Scientist: A tryptophan sits on a strand at this site on the target, a GFA family protein from Actinomycetota. The binder is a nanobody, numbered sequentially rather than by an antibody scheme.

The target is: MSNPRTGRCLCGGVRFEIDGPARPVWNCHCHRCRRWTGHFMAATNCEYDDFTLVEEGTLRWHHPADDPNVAYGSCRECGSSLFWQVVEPPPEGPYVQTRCMWICAGALDTPTGLWTERAIFCAEASDYHTLDPAIENRARE

The starting design is: DVQLVESGGGLVQPGGSLRLSCAASESIFEHSLVAWYRQGPGEQRELVAVILEDDGTYYADSVKGRFTISRDNAKNMVYLLMSNLRPEDTAVYYCNREGLKPWGQGTQVTVSS

Folding the sequences together gives this model.
Amino acid sequence: MSNPRTGRCLCGGVRFEIDGPARPVWNCHCHRCRRWTGHFMAATNCEYDDFTLVEEGTLRWHHPADDPNVAYGSCRECGSSLFWQVVEPPPEGPYVQTRCMWICAGALDTPTGLWTERAIFCAEASDYHTLDPAIENRARE
Amino acid sequence: DVQLVESGGGLVQPGGSLRLSCAASESIFEHSLVAWYRQGPGEQRELVAVILEDDGTYYADSVKGRFTISRDNAKNMVYLLMSNLRPEDTAVYYCNREGLKPWGQGTQVTVSS
């Protein structure tokens, strides 16, 4: 059996493991992801059954007032942006179809074995950098 | 790892009240969304009530006005006060934070008709 992928925030107050498949990295340029990470959110995902919080002592979840089903997991001590998820999706609709834990790829210990596959919400990308022409760049999801 | 333990269930007549409790093995409720779910015989698990990290609350339409979720961060506890109970409220009730494992064993609520 292979060893699980591991990761943590900068200070170590949040530590996690992914024991199972992880999706190639997607870069999300939507305005929420930009403001939350300070750039764009480069994230992988995995099934909830494969995700384990080994240490969560400094973990804090934020649910935006205008979309409280969405949860942003950050370290409240060092500020690392770590996790994104939809916790209580509506009984129907797209949230039910995407239930998984999204993990900021920069929090993973190297080597990750992952690569960037795609960028999404590129119509909202900021002007200080350019998109990678070698990957698929979608204007929306 | 965090463990969650539900308690307070039981047998009650229609119109009655119960208070369910959710205890966590670690101090996690202050910084998390906590929700109560229920699952009746042969049914899918359904959301009942939510309390957000900032104490905002949400209730399923079927329980609005009858159920109240609350949190006591000092005791590391979350509660569900259920009033005016109906036979259709019969279920195993589970608490959970942020939809993450582990899930507890639940507590049975039975409303006799």

Colleague: Every structure here, and every gain or loss in binding, is computed rather than measured. At the start, the binder's CDR1 and CDR3 meet that tryptophan, Trp61, while CDR2 lies against target His63.

Scientist: Binder Ile28 rests on target Glu56, and binder Glu53 touches target His62 and His63, hydrogen-bonding to the latter's backbone. Is Ile28Leu+Glu53Tyr deleterious to binding?

Colleague: Yes, severely, by the prediction. The mutant has no reliable placement on the target, so its contacts cannot tell us which mutation is responsible.

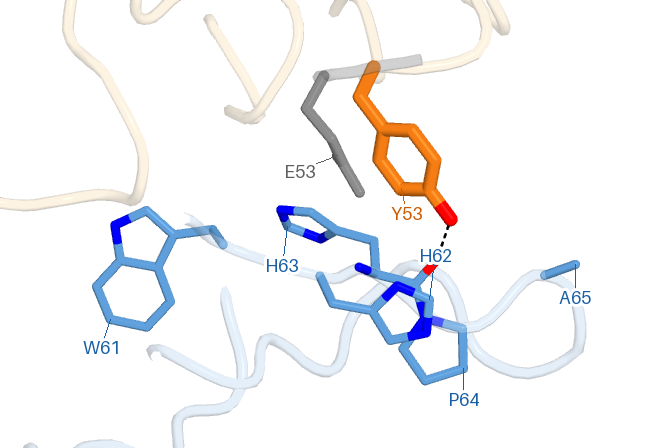
Glu53Tyr near target Trp61, His62 and His63, with the old side chain gray, the new one orange and target residues blue. These views use one predicted model apiece and draw its polar contacts as dashes; the text goes by what most predictions agree on, which may be fewer bonds.

Scientist: Binder Gly99 grazes target Tyr48 and Val87. How does Ile28Leu+Gly99Ser alter the interaction?

Colleague: The predicted interaction is greatly diminished, and the binding mode is uncertain. Both mutants so far share Ile28Leu, which makes it a suspect without isolating it.

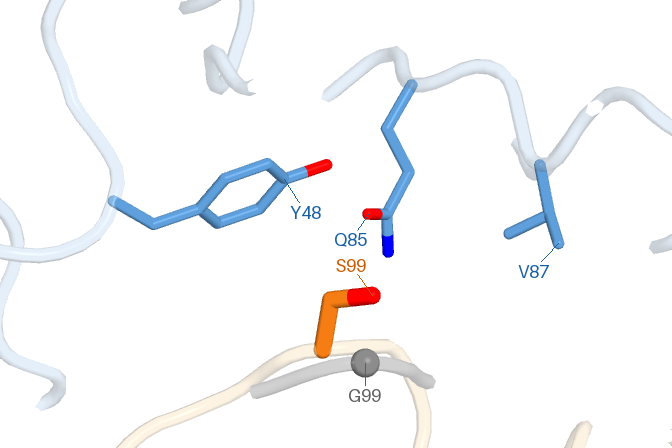
Gly99Ser beside target Tyr48, Gln85 and Val87.

Scientist: Binder Glu98 lies against target Trp61 and hydrogen-bonds to His63 and, through its own backbone, to Gln85. What would you expect from Glu53Ser+Glu98Lys?

Colleague: Weaker binding, according to the model. Ser53 only brushes target Trp61 and His63, while Lys98 reaches target Val87 and the Val86 backbone. The binder shifts, gaining contacts elsewhere but losing the bond from its His31 to target Arg60. The new contacts apparently fail to make up for the old.

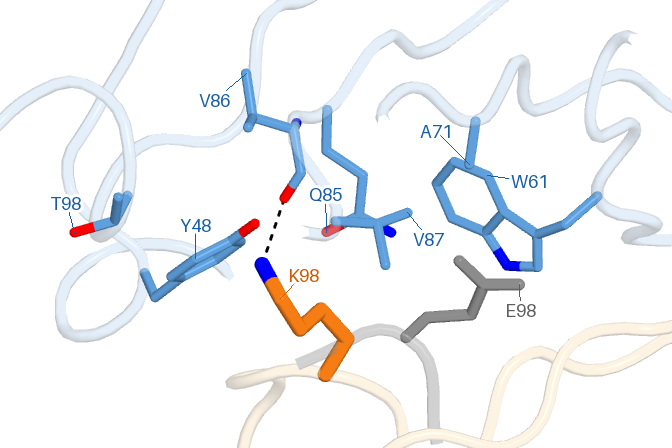
Glu98Lys among target Trp61, Gln85, Val86 and Val87.

Scientist: Binder His31 touches target Arg60 and Arg76, bonds to Arg60, and pairs backbones with Trp61. Is His31Tyr+Glu98Tyr deleterious?

Colleague: Yes, the computed loss is large, and no dependable pose emerges. Two bulky rings may be hard to fit around target Trp61, but that is conjecture.

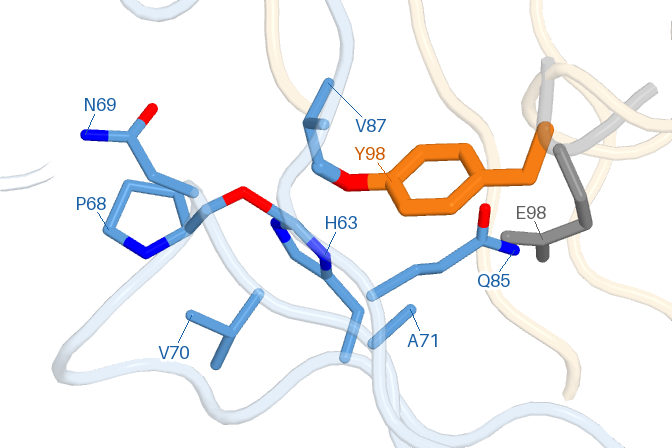
Glu98Tyr with target His63, Pro68, Gln85 and Val87.

Scientist: Binder Ser32 skims target Trp61, and binder Leu52 leans on target His63. How does Ser32Pro+Leu52Glu change the interaction?

Colleague: It is sharply diminished in the prediction, with no trustworthy placement. Proline could distort CDR1, or glutamate could spoil a nonpolar contact.

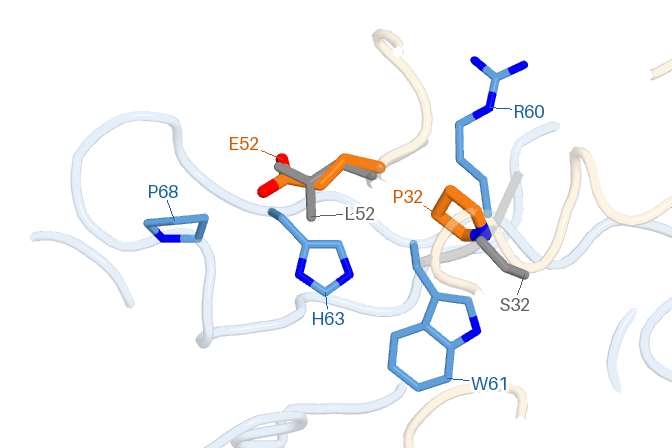
Ser32Pro+Leu52Glu laid onto the earlier design's pose, near target Arg60, Trp61, His63 and Pro68.

Scientist: Binder Arg97 forms a salt bridge with target Glu56, and binder Leu100 touches target Tyr48. What should Arg97Tyr+Leu100Ile do to binding?

Colleague: I would expect it to weaken greatly. The pose is unresolved. Tyrosine cannot keep the salt bridge, a plausible cost, though isoleucine's different shape may also matter.

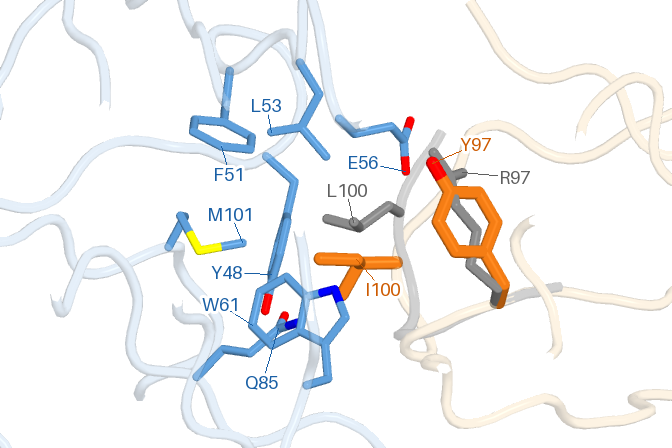
Arg97Tyr+Leu100Ile laid onto the earlier design's pose, near target Tyr48, Phe51, Leu53 and Glu56.

Scientist: Still on the starting design, is Leu52Tyr deleterious, given that leucine's contact with target His63?

Colleague: No, it is predicted to be advantageous, and this becomes the best design so far. Tyr52 keeps the His63 contact and also reaches target Pro68. Aromatic rings sit well against proline, so the longer reach probably explains the gain.

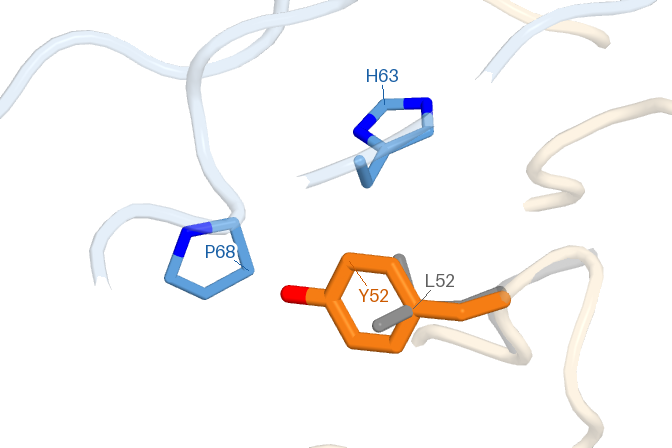
Leu52Tyr beside target His63 and Pro68.

Scientist: In that design, binder Glu98 contacts target Trp61, His63 and Gln85, while binder Gly99 just reaches target Val87. How does Glu98Leu+Gly99Asn alter the interaction?

Colleague: The modelled interaction is enhanced, and both mutations are carried forward. Leu98 retains the backbone bond to target Gln85 and nestles against Gln85 and Val87. Asn99 meets target Tyr48 and also hydrogen-bonds to Gln85. Among other rearrangements, binder Tyr52 gains a bond to the target's Pro68 backbone, while binder Leu33 and Glu53 leave His63. Leucine may suit this partly nonpolar patch better than a charge, and asparagine fills space that glycine cannot, but neither earns the credit alone.

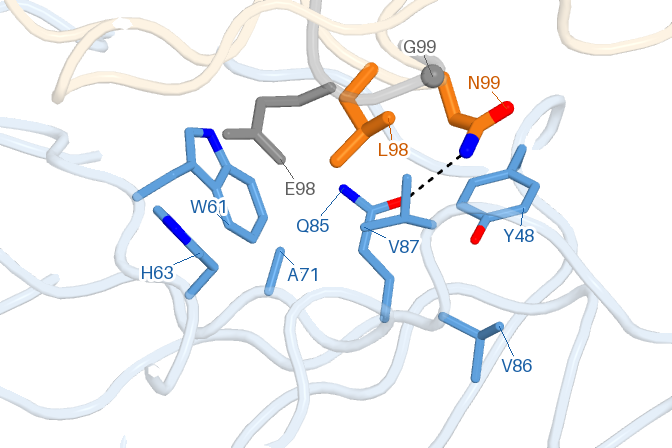
Glu98Leu+Gly99Asn among target Tyr48, Trp61, Gln85 and Val87.

Scientist: With binder Tyr52 now touching target His63 and Pro68 and bonding to the latter, what would Tyr52Lys do?

Colleague: It is expected to weaken binding greatly. Lys52 still touches His63 but loses both interactions with Pro68. Like the comparison with leucine, this suggests that tyrosine's broad ring offers something an aliphatic chain does not.

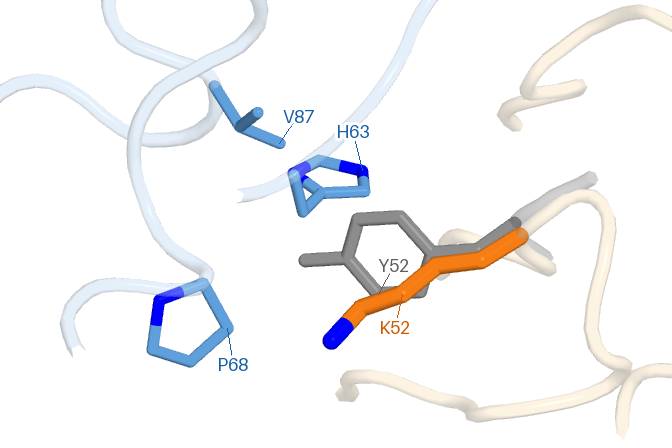
Tyr52Lys near target His63, Pro68 and Val87.

Scientist: In the best design so far, binder Leu100 sits against target Phe51 and Leu53. Is Tyr52Leu+Leu100Met deleterious?

Colleague: Yes, strongly so in the prediction, which settles on no convincing pose. Undoing the helpful tyrosine probably contributes, and methionine's share is unknown.

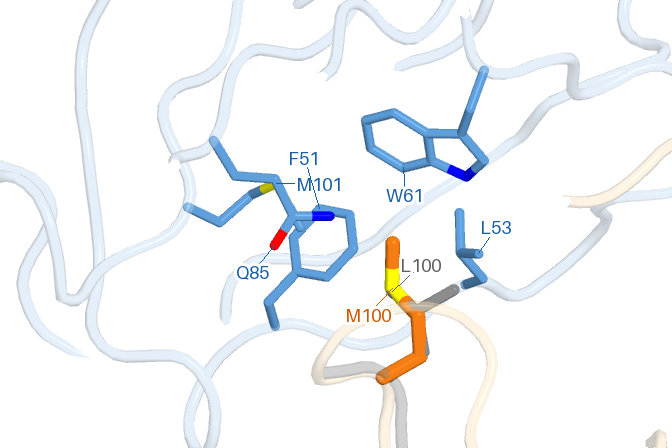
Leu100Met near target Phe51, Leu53, Trp61 and Met101.

Scientist: Binder Lys101 lies along target Asp49 and hydrogen-bonds to its backbone and to target Thr52. How does Lys101Tyr affect the interaction?

Colleague: The computed interaction is much diminished. Tyr101 touches and bonds to Asp49, but the backbone and Thr52 bonds disappear, and binder Val2 leaves target Glu56. A flexible, positive side chain probably fits this acidic edge better than a rigid, neutral ring.

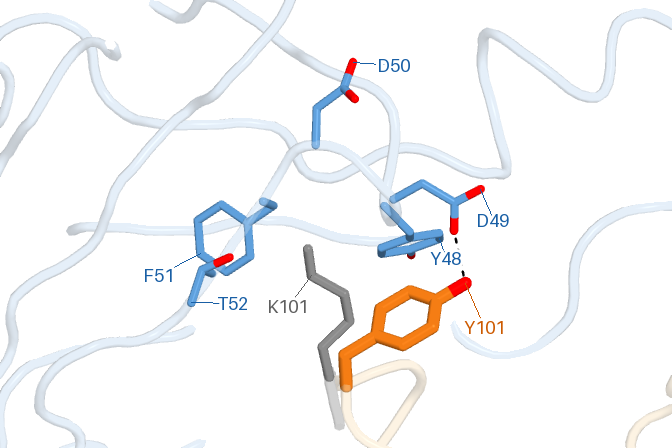
Lys101Tyr beside target Asp49, Asp50 and Thr52.

Scientist: Binder His31 now rests on target Arg76, and binder Leu33 on target Trp61. What do you expect of His31Arg+Leu33Pro?

Colleague: Stronger predicted binding, making this the best design so far. Pro33 keeps the Trp61 contact, and Arg31 bonds through its backbone to Arg76, despite bringing like charges together. Binder Glu53 gains salt bridges to target Arg60 and Arg76, and binder Tyr58 takes over from Tyr52 at target Pro68. The benefit may come from a reshaped CDR1 letting CDR2 settle differently, though the two mutations cannot be separated.

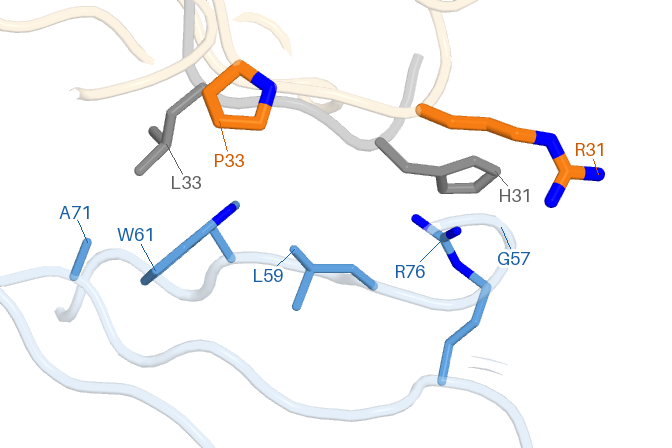
His31Arg+Leu33Pro near target Leu59, Trp61 and Arg76.

Scientist: Binder Leu98 here presses on target Trp61 and keeps its backbone bond to Gln85. Is Leu98Ile deleterious?

Colleague: Yes, the predicted penalty is large. Ile98 makes only glancing contact with target Gln85 and Val87, and the binder loses its Glu53 salt bridges and Arg31 backbone bond. Branching next to the backbone may unseat CDR3 and disturb the other loops with it.

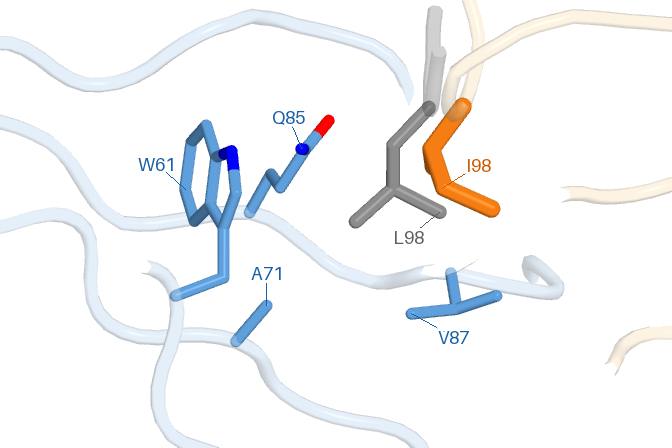
Leu98Ile among target Trp61, Ala71, Gln85 and Val87.

Scientist: Binder Val50 lightly brushes target Val87, as binder Gly56 does target His63. How does Val50Pro+Gly56Lys alter the interaction?

Colleague: It is greatly diminished in the model. Neither new residue holds a consistent target contact. The binder's Glu53 salt bridges vanish, as does its Tyr58 contact with target Asn69. Adding proline or removing glycine restricts the backbone, so CDR2 may be changing shape.

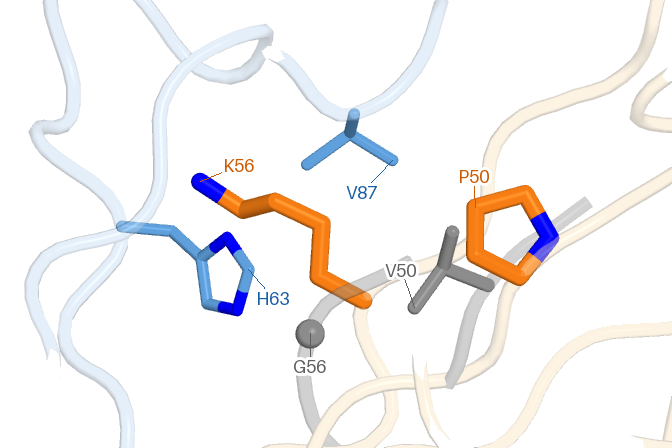
Val50Pro+Gly56Lys with target His63 and Val87.

Scientist: Binder Tyr52 now lies against target Trp61 and His63, and binder Arg97 still pairs with target Glu56. What would Tyr52Met+Arg97Tyr do?

Colleague: The expectation is much weaker binding, with no reliable pose to inspect. Losing either the ring or the salt bridge could account for it.

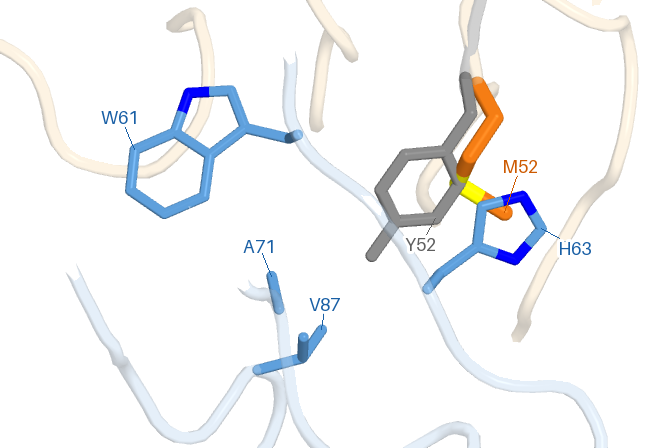
Tyr52Met laid onto the earlier design's pose, near target Trp61, His63, Ala71 and Val87.

Scientist: Which design is best overall?

Colleague: The one carrying His31Arg+Leu33Pro+Leu52Tyr+Glu98Leu+Gly99Asn. It has a confidently modelled interface and is predicted to bind far better than the start.

Its sequence is: DVQLVESGGGLVQPGGSLRLSCAASESIFERSPVAWYRQGPGEQRELVAVIYEDDGTYYADSVKGRFTISRDNAKNMVYLLMSNLRPEDTAVYYCNRLNLKPWGQGTQVTVSS

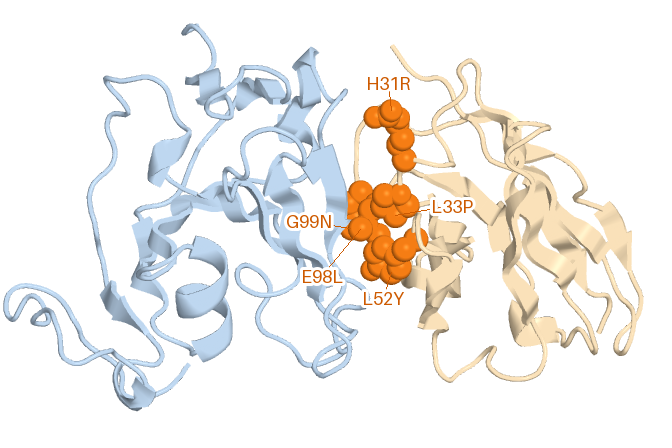
The whole final complex, with the target pale blue, the binder pale orange and side chains that differ from the start as orange spheres.

Scientist: What does this target want from a binder?

Colleague: The predictions favor covering target Trp61 with closely fitting, largely nonpolar side chains, here binder Pro33, Tyr52 and Leu98. Single mutations give the clearest evidence: tyrosine over leucine or lysine at binder position 52, leucine over isoleucine at 98, and lysine over tyrosine at 101, beside target Asp49.

Around that core, the favored design has Asn99 bonding to target Gln85, Leu100 against target Phe51 and Leu53, and Tyr58 bonding to target Asn69 and Glu88. Opposite charges pair up, with binder Glu53 facing target Arg60 and Arg76, and binder Arg97 facing target Glu56, though none of these positions is changed alone.

The predictions argue against giving up those charge pairs, or assuming that a similar side chain will fit as well. They also suggest caution with residues such as binder Val50 and Gly56, which hardly touch the target but may hold their neighbors in place.